Fitting a nanobody to a bacterial DUF1805 protein

The most distinctive residue at this site has no side chain. It is a glycine in a helix of our target, a bacterial DUF1805 domain-containing protein, and it leaves the helix backbone open to close approach. Nearby runs a strand whose backbone offers hydrogen bonds to a partner.

The target: MAWNLQVQSIESPAGVALGVRIGNPQNPEKATIIVLIGHKGMIVCRNFDIAALEQRGVAAARVQGITSFGEALTAPIESCTAQARQMGVTEGMKGADALARFL

The starting nanobody: QVQLVESGGGLVQAGGSLRLSCAVSGRTDLILATGWFRQAPGKEREFVATIILYYAIRLYADSVKGRFTISRDTAKNMVFLQMNSLKIEDTALYYCAVTIGEDSLDFLKEDSYDYWGQGTQVTVSS

A model of the two together, with the target as the first chain:
């Protein structure tokens, strides 16, 4: 088994994001890292520390329980940085809606 | 139940264009995404493009990015694949497929799609 990297362009009416997924060879159905990267901020998986990202000035919104880009787009935001809140991101918002604020 | 009918395939010279259509009927209110896959002779079926309907988010395989465009007519329950700058390597049987399940949302994988059309042949000649 090997680590894998998926990179995917995510095209939306609000702009283009970059999806990055790093697969776990010990459990191929789970991702170690999933992020959706917009121009102004990003959607991150639960392995990211929101407080640390906020201290670095990053607009970020976190989802959990995801294994694919599609799940990240449909999952509710569980927490986000103050920078993301200033851009209109709220907890419970769908990942795709939060991503639109970052494009 | 969802039914899918592809159309628009045919023979075209390299560099030419075709527009494929997928007419979707039945329980269309449950559809999360509509995608196109293709299978060349002797090869595995591969992802081409998908549109995530509520968000109008589009995903493309690297091999078709910039040449193919997926689009939707919501009122007619139709999804289109505009194929420009066609190459001989694009020759394949093209399938449309939909996902309605909440269990798997990996829109790049064929296993995530619940209903499939029978396919329309695209043949690109030199």

Every verdict on binding comes from a predicted interface, so structures and outcomes alike are computed, not measured. Residues are numbered sequentially along each chain, without an antibody scheme.

The nanobody's CDR2 loop follows the target strand. Its Arg58 pairs backbones with target Glu11, while Tyr55, Ala56, Ile57 and Leu59 rest against the surrounding surface, helped by framework residues Tyr60 and Lys65. CDR3 covers the helix, with binder Leu105 and Phe107 both over target Gly70. A script makes each mutant from the best design so far, which we call the parent.

The first mutant has proline in place of Ile57, isoleucine in place of Leu105 and leucine in place of Phe107. Computed against the target, it falls far below the parent. In the parent, Ile57 bridges target Ser12 and Leu73, and the other two residues cover the helix. The mutant has no reliable pose to inspect. Proline could distort the backbone beside the strand pairing, but the three effects cannot be separated.

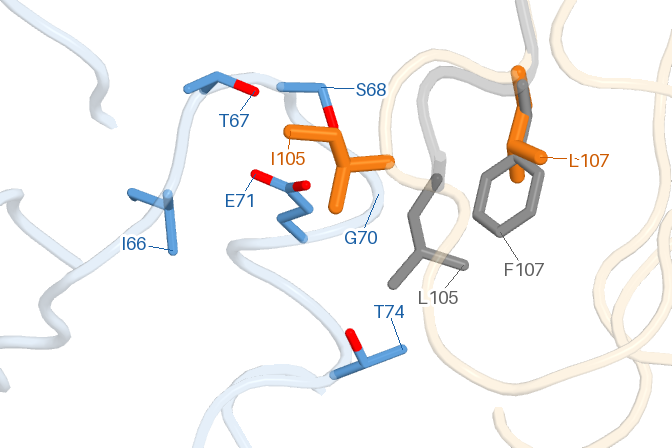
Isoleucine in place of Leu105 and leucine in place of Phe107, overlaid on the parent's pose near target Ser68, Gly70, Glu71 and Thr74, with old side chains gray, new ones orange and target residues blue. Only one of the repeated predictions is pictured each time, with dashes for its possible hydrogen bonds; the discussion ignores those that don't recur across predictions.

Tryptophan in place of Phe107 is a predicted loss for binding. Either ring lies against target Gly70, so the extra bulk finds no new partner, although binder Tyr55 picks up target Thr74. The contacts do not show what makes this worse.

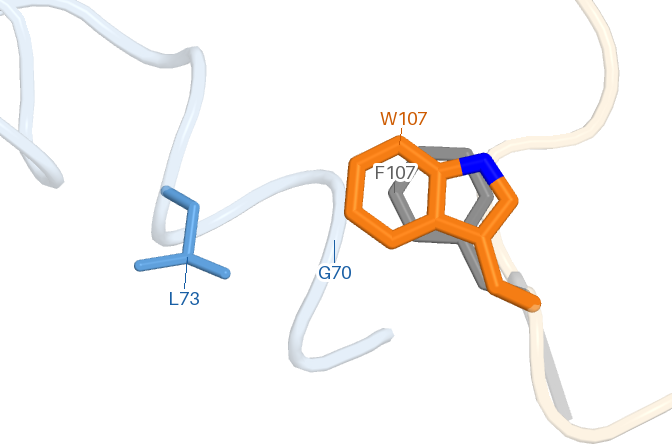
Tryptophan in place of Phe107, beside target Gly70 and Leu73.

In simulations of the complex, the mutant with phenylalanine in place of Tyr55, tyrosine in place of Leu59 and threonine in place of Leu108 binds far less favorably than the parent. Both leucines normally lean on target Gln8, with Leu59 also reaching target Ile10, while Tyr55 meets target Ala96. No trustworthy arrangement emerges for the mutant. Trading one leucine for a large ring and the other for a short polar group may spoil the fit along the strand.

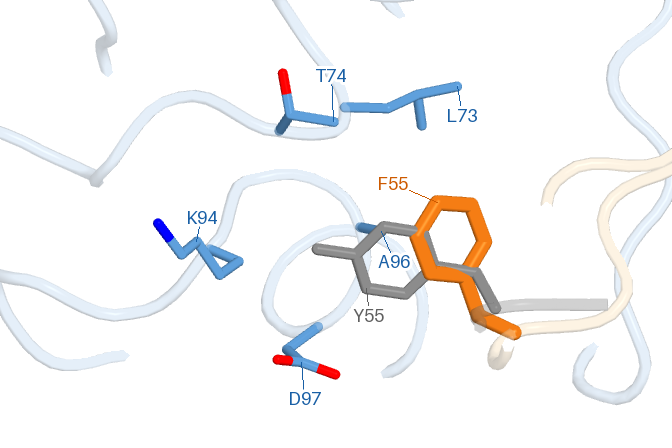
Phenylalanine in place of Tyr55, overlaid on the parent's pose near target Lys94, Ala96 and Asp97.

Glutamate in place of Asp103: essentially no change in predicted binding. This CDR3 position keeps its negative charge and makes no lasting contact with the target at either length. The starting design remains the parent.

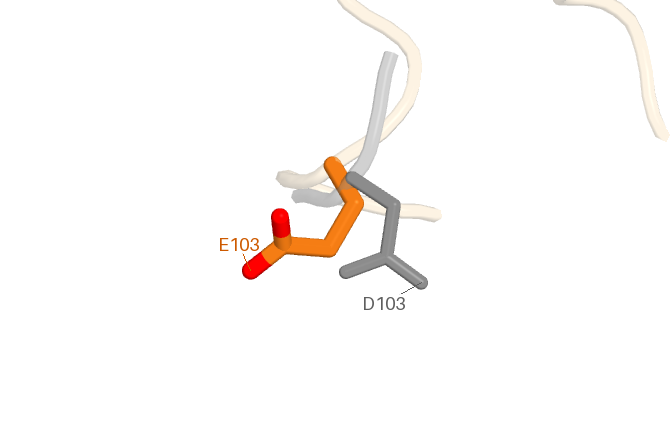
Glutamate in place of Asp103, with no target residue close enough to draw.

Basically, combining glutamine in place of Leu32, lysine in place of Arg58 and arginine in place of Leu105 pushes predicted binding upward. Leu105 had a backbone hydrogen bond to target Ser68 and lay across target Gly70, Glu71 and Thr74. Arg105 instead makes a backbone-to-backbone hydrogen bond with target Glu71, and binder Ser104 now sits against that glutamate and hydrogen-bonds to target Thr74.

In CDR1, Gln32 grazes target Thr74 where the leucine had no steady contact, and in CDR2, Lys58 keeps the backbone bond to target Glu11. CDR3 seems to have settled differently on the helix, though no single mutation can take the credit. All three carry forward.

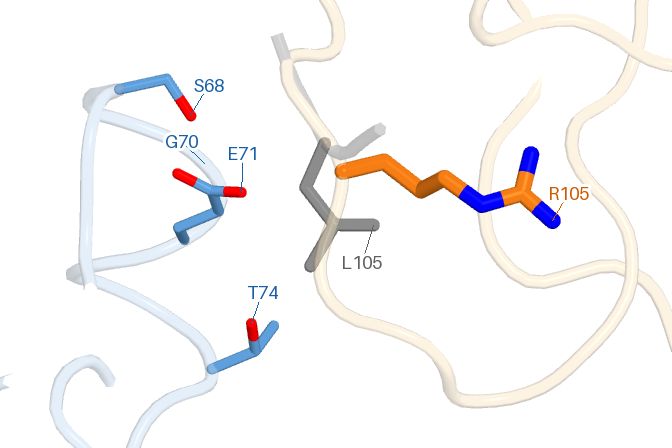
Arginine in place of Leu105, with target Ser68, Gly70, Glu71 and Thr74.

Next come glycine in place of Ala56, threonine in place of Lys58 and leucine in place of Ser104. The prediction places this mutant below the parent. Ala56 rested on target Pro13, whereas glycine only skims that proline and the two residues before it. Thr58 keeps the backbone bond, but binder Ile57 loses target Ser12. Leu104 trades serine's hydrogen bond for contact with target Glu71, Thr74 and Ala75. Binder Tyr54 also reaches target Lys94 and Ala96, and Tyr55 hydrogen-bonds to target Asp97, yet these additions may not make up for a looser hold on the strand.

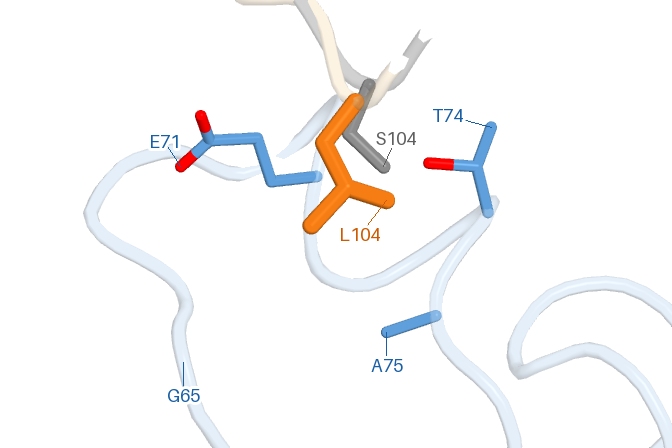
Leucine in place of Ser104, with target Glu71, Thr74 and Ala75.

Leucine in place of Ser104, on its own, is a computed gain for binding. The leucine again spreads over target Glu71, Thr74 and Ala75, and binder Phe107 now reaches target Thr74 too. Threonine and alanine both offer methyl groups, and covering them is plausibly worth more than serine's hydrogen bond. This points to the CDR2 mutations, one or both, as the previous mutant's problem. Leu104 joins the parent.

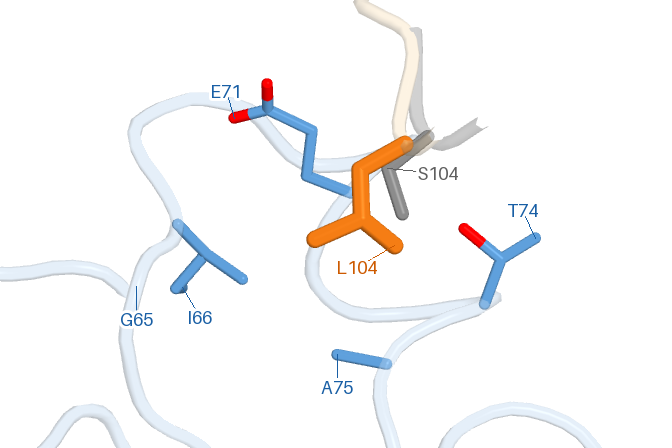
Leucine in place of Ser104, among target Ile66, Glu71, Thr74 and Ala75.

Modelled with the target, the mutant carrying valine in place of Ile52, tyrosine in place of Arg105 and isoleucine in place of Leu108 binds much less favorably than the parent. Beforehand, Ile52 in CDR2 just brushes target Leu73, Arg105 bonds to the backbone of target Glu71, and Leu108 meets target Gln8. Afterward the placement is too uncertain to say which of these suffers.

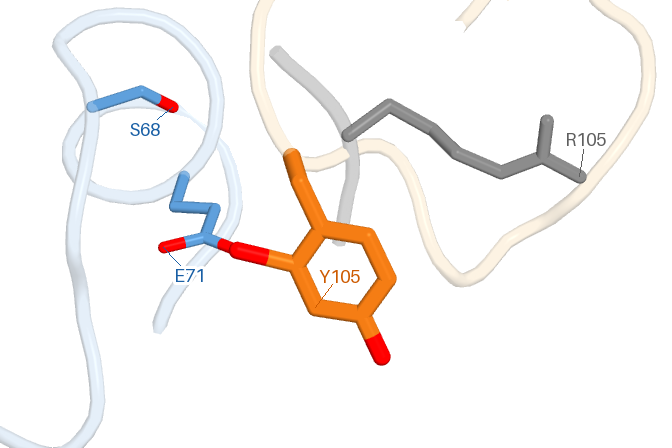
Tyrosine in place of Arg105, near target Ser68 and Glu71.

Threonine in place of Leu59, tyrosine in place of Phe107 and isoleucine in place of Leu108: a far worse binder, by prediction. With no dependable pose, we can only reason from the parent. Both leucines beside target Gln8 give way to side chains that branch closer to the backbone, and the ring over target Gly70 and Thr74 acquires a hydroxyl that could be costly to bury.

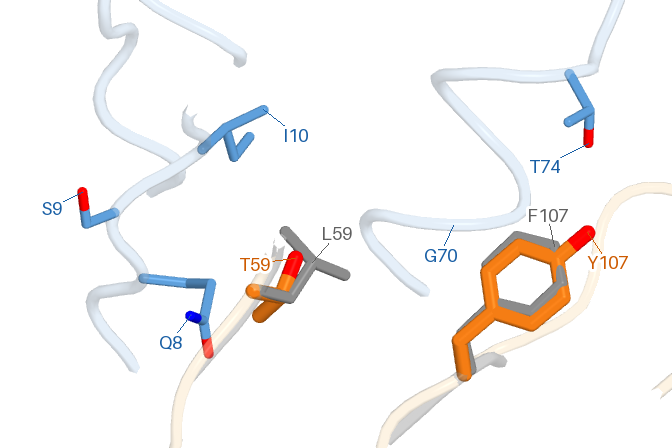
Threonine in place of Leu59 and tyrosine in place of Phe107, overlaid on the parent's pose near target Gln8, Ile10, Gly70 and Thr74.

Together, tyrosine in place of Leu104, asparagine in place of Asp106 and threonine in place of Phe107 push expected binding sharply downward. The mutations enlarge the side chain beside target Ala75, remove a charge next to target Ser68 and take the ring off target Gly70. Much of the surface facing the helix changes at once, which may be why the model cannot settle on a complex.

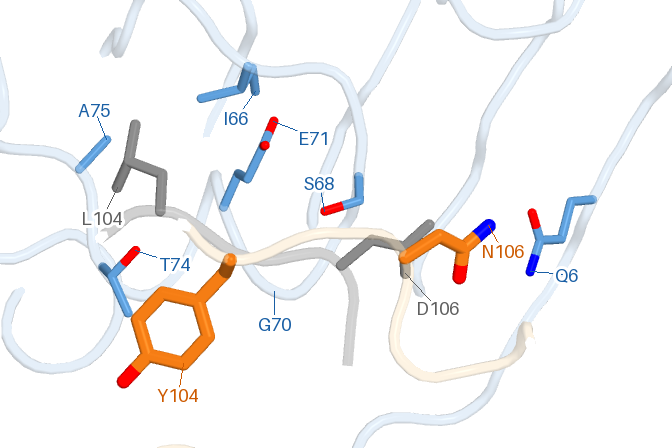
Tyrosine in place of Leu104 and asparagine in place of Asp106, with target Ser68, Glu71, Thr74 and Ala75.

Evaluating arginine in place of Lys58 puts it below the parent in predicted binding. This restores the starting residue, and the backbone bond to target Glu11 survives. Binder Tyr54 gains target Thr74 and Lys94, and Tyr55 gains target Ala100, but Ile57 loses target Ser12. The mutant containing Thr58 made a similar trade, suggesting that this side chain influences how CDR2 sits even though its hydrogen bond uses the backbone.

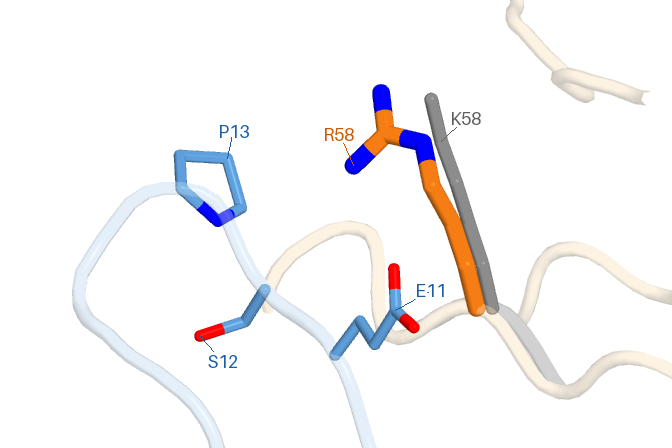
Arginine in place of Lys58, alongside target Glu11, Ser12 and Pro13.

The combination of aspartate in place of Ile52, glycine in place of Ala56 and methionine in place of Leu108 is a large predicted loss for binding. No convincing pose results. A negative charge near the nonpolar target Leu73 is one suspect, and losing the methyl group against target Pro13 is another. The effect of methionine near target Gln8 cannot be read separately.

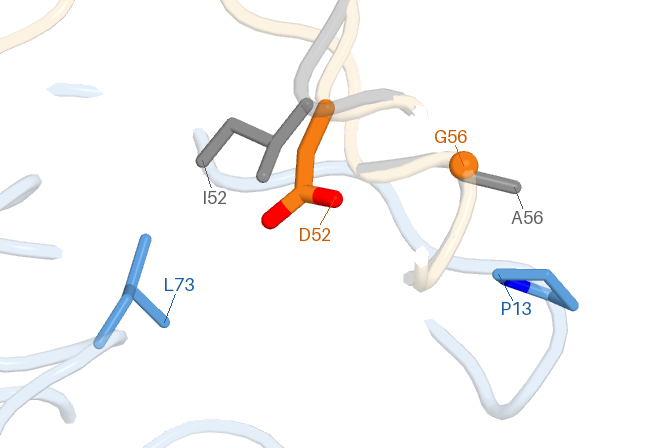
Glycine in place of Ala56 and aspartate in place of Ile52, overlaid on the parent's pose near target Pro13 and Leu73.

Simulated in the current parent, tryptophan in place of Phe107 binds far less favorably. The new ring touches target Gly70 and Thr74, just as phenylalanine does, while binder Leu104 loses target Ala75. Perhaps the bulkier ring nudges CDR3 out of position without finding anything new to hold.

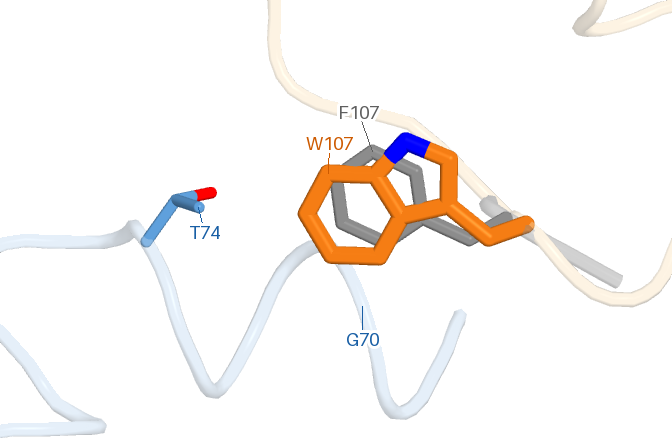
Tryptophan in place of Phe107, beside target Gly70 and Thr74.

Histidine in place of Ile52, tryptophan in place of Phe107 and methionine in place of Leu108: a better binder in the model. The ring at 107 stays on target Gly70 but exchanges target Thr74 for the more hydrophobic Leu73. Position 52 does the reverse, its faint contact moving from target Leu73 to Thr74, and Met108 keeps leucine's contact with target Gln8.

Since tryptophan alone hurts this same parent, one or both companions must make the difference. Histidine may free space over target Leu73, or flexible methionine may let the ring settle. All three mutations carry forward.

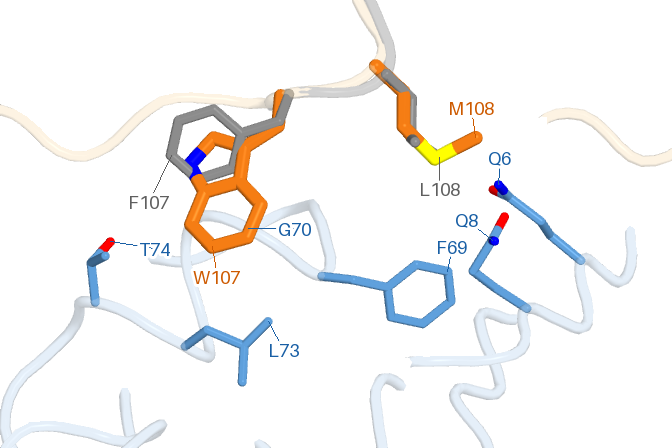
Tryptophan in place of Phe107 and methionine in place of Leu108, with target Gln8, Gly70, Leu73 and Thr74.

Put simply, glycine in place of Ala56, threonine in place of Lys58 and phenylalanine in place of Trp107 drive predicted binding a long way down. The mutant cannot be placed with confidence. It repeats the CDR2 pair that fared poorly near target Glu11 and Pro13, and shrinks the ring spanning target Gly70 and Leu73, so both parts of the interface may be weakened.

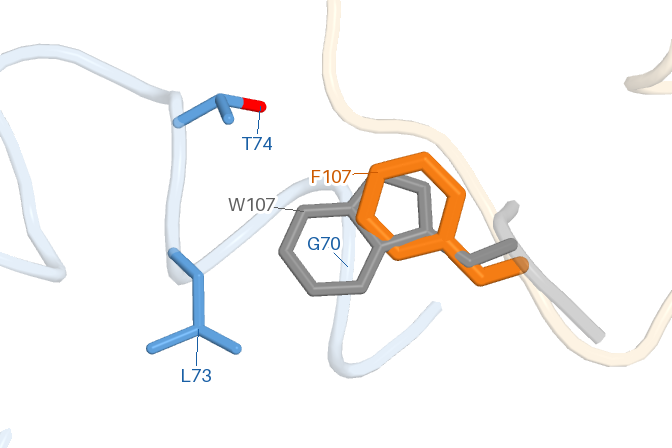
Phenylalanine in place of Trp107, overlaid on the parent's pose near target Gly70, Leu73 and Thr74.

Another mutant has asparagine in place of Gln32, phenylalanine in place of Tyr55 and methionine in place of Ile57. The calculation ranks it far below the parent. In this parent, Tyr55 lies against target Ala96 and Asp97 and hydrogen-bonds to the latter, a bond that a phenylalanine side chain cannot offer. Methionine reshapes the bridge between target Ser12 and Leu73, and asparagine shortens the reach toward target Thr74. Without a credible pose, the blame stays unassigned.

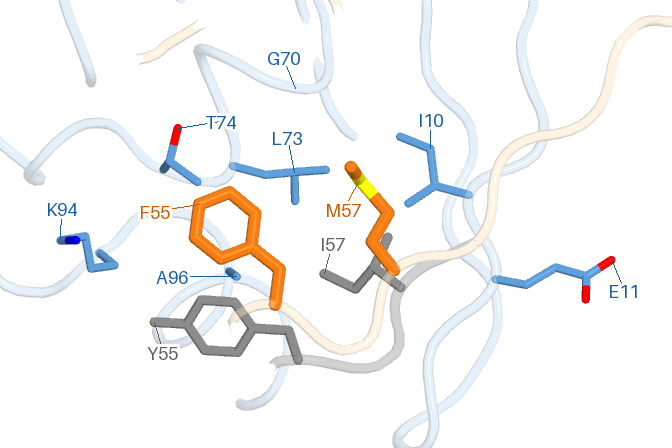
Phenylalanine in place of Tyr55 and methionine in place of Ile57, overlaid on the parent's pose near target Ile10, Leu73, Thr74 and Ala96.

The best design overall carries Gln32, His52, Lys58, Leu104, Arg105, Trp107 and Met108. Its interface is modelled with confidence, and it is predicted to bind far better than the start.

The final nanobody: QVQLVESGGGLVQAGGSLRLSCAVSGRTDLIQATGWFRQAPGKEREFVATIHLYYAIKLYADSVKGRFTISRDTAKNMVFLQMNSLKIEDTALYYCAVTIGEDLRDWMKEDSYDYWGQGTQVTVSS

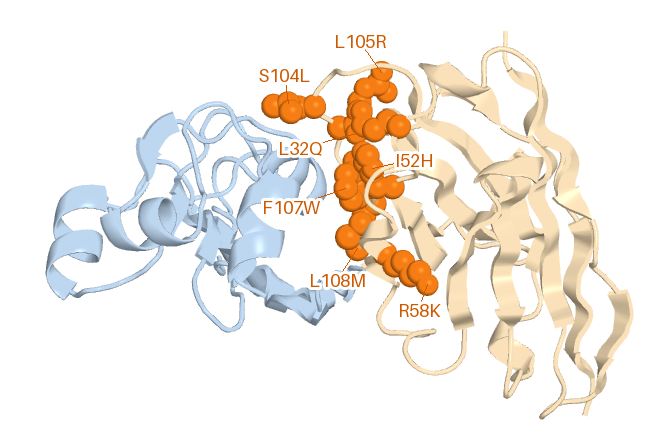
The whole final complex, with the target pale blue, the binder pale orange and side chains that differ from the start as orange spheres.

Along the target strand, the predictions favor backbone hydrogen bonds from binder positions 58 and 60, with lysine preferred to arginine at 58. Around them, the best design keeps small Ala56 on target Pro13, hydrophobic Ile57 between target Ser12 and Leu73, Leu59 over target Gln8 and Ile10, and Tyr55 bonded to target Asp97. Those four binder residues change only in combinations, so their individual needs are less certain.

On the helix, the predictions favor leucine over serine at 104, against target Thr74 and Ala75, alongside Arg105's backbone bond to target Glu71 and an aromatic ring at 107 over target Gly70. Tryptophan is favored there only in the company of His52 and Met108. The modelled results argue against enlarging that ring alone, against pairing glycine at 56 with threonine at 58 and, more tentatively, against threonine or isoleucine beside target Gln8. They also give no reward for extra contacts at the rim when Ile57 loses its hold on the target strand.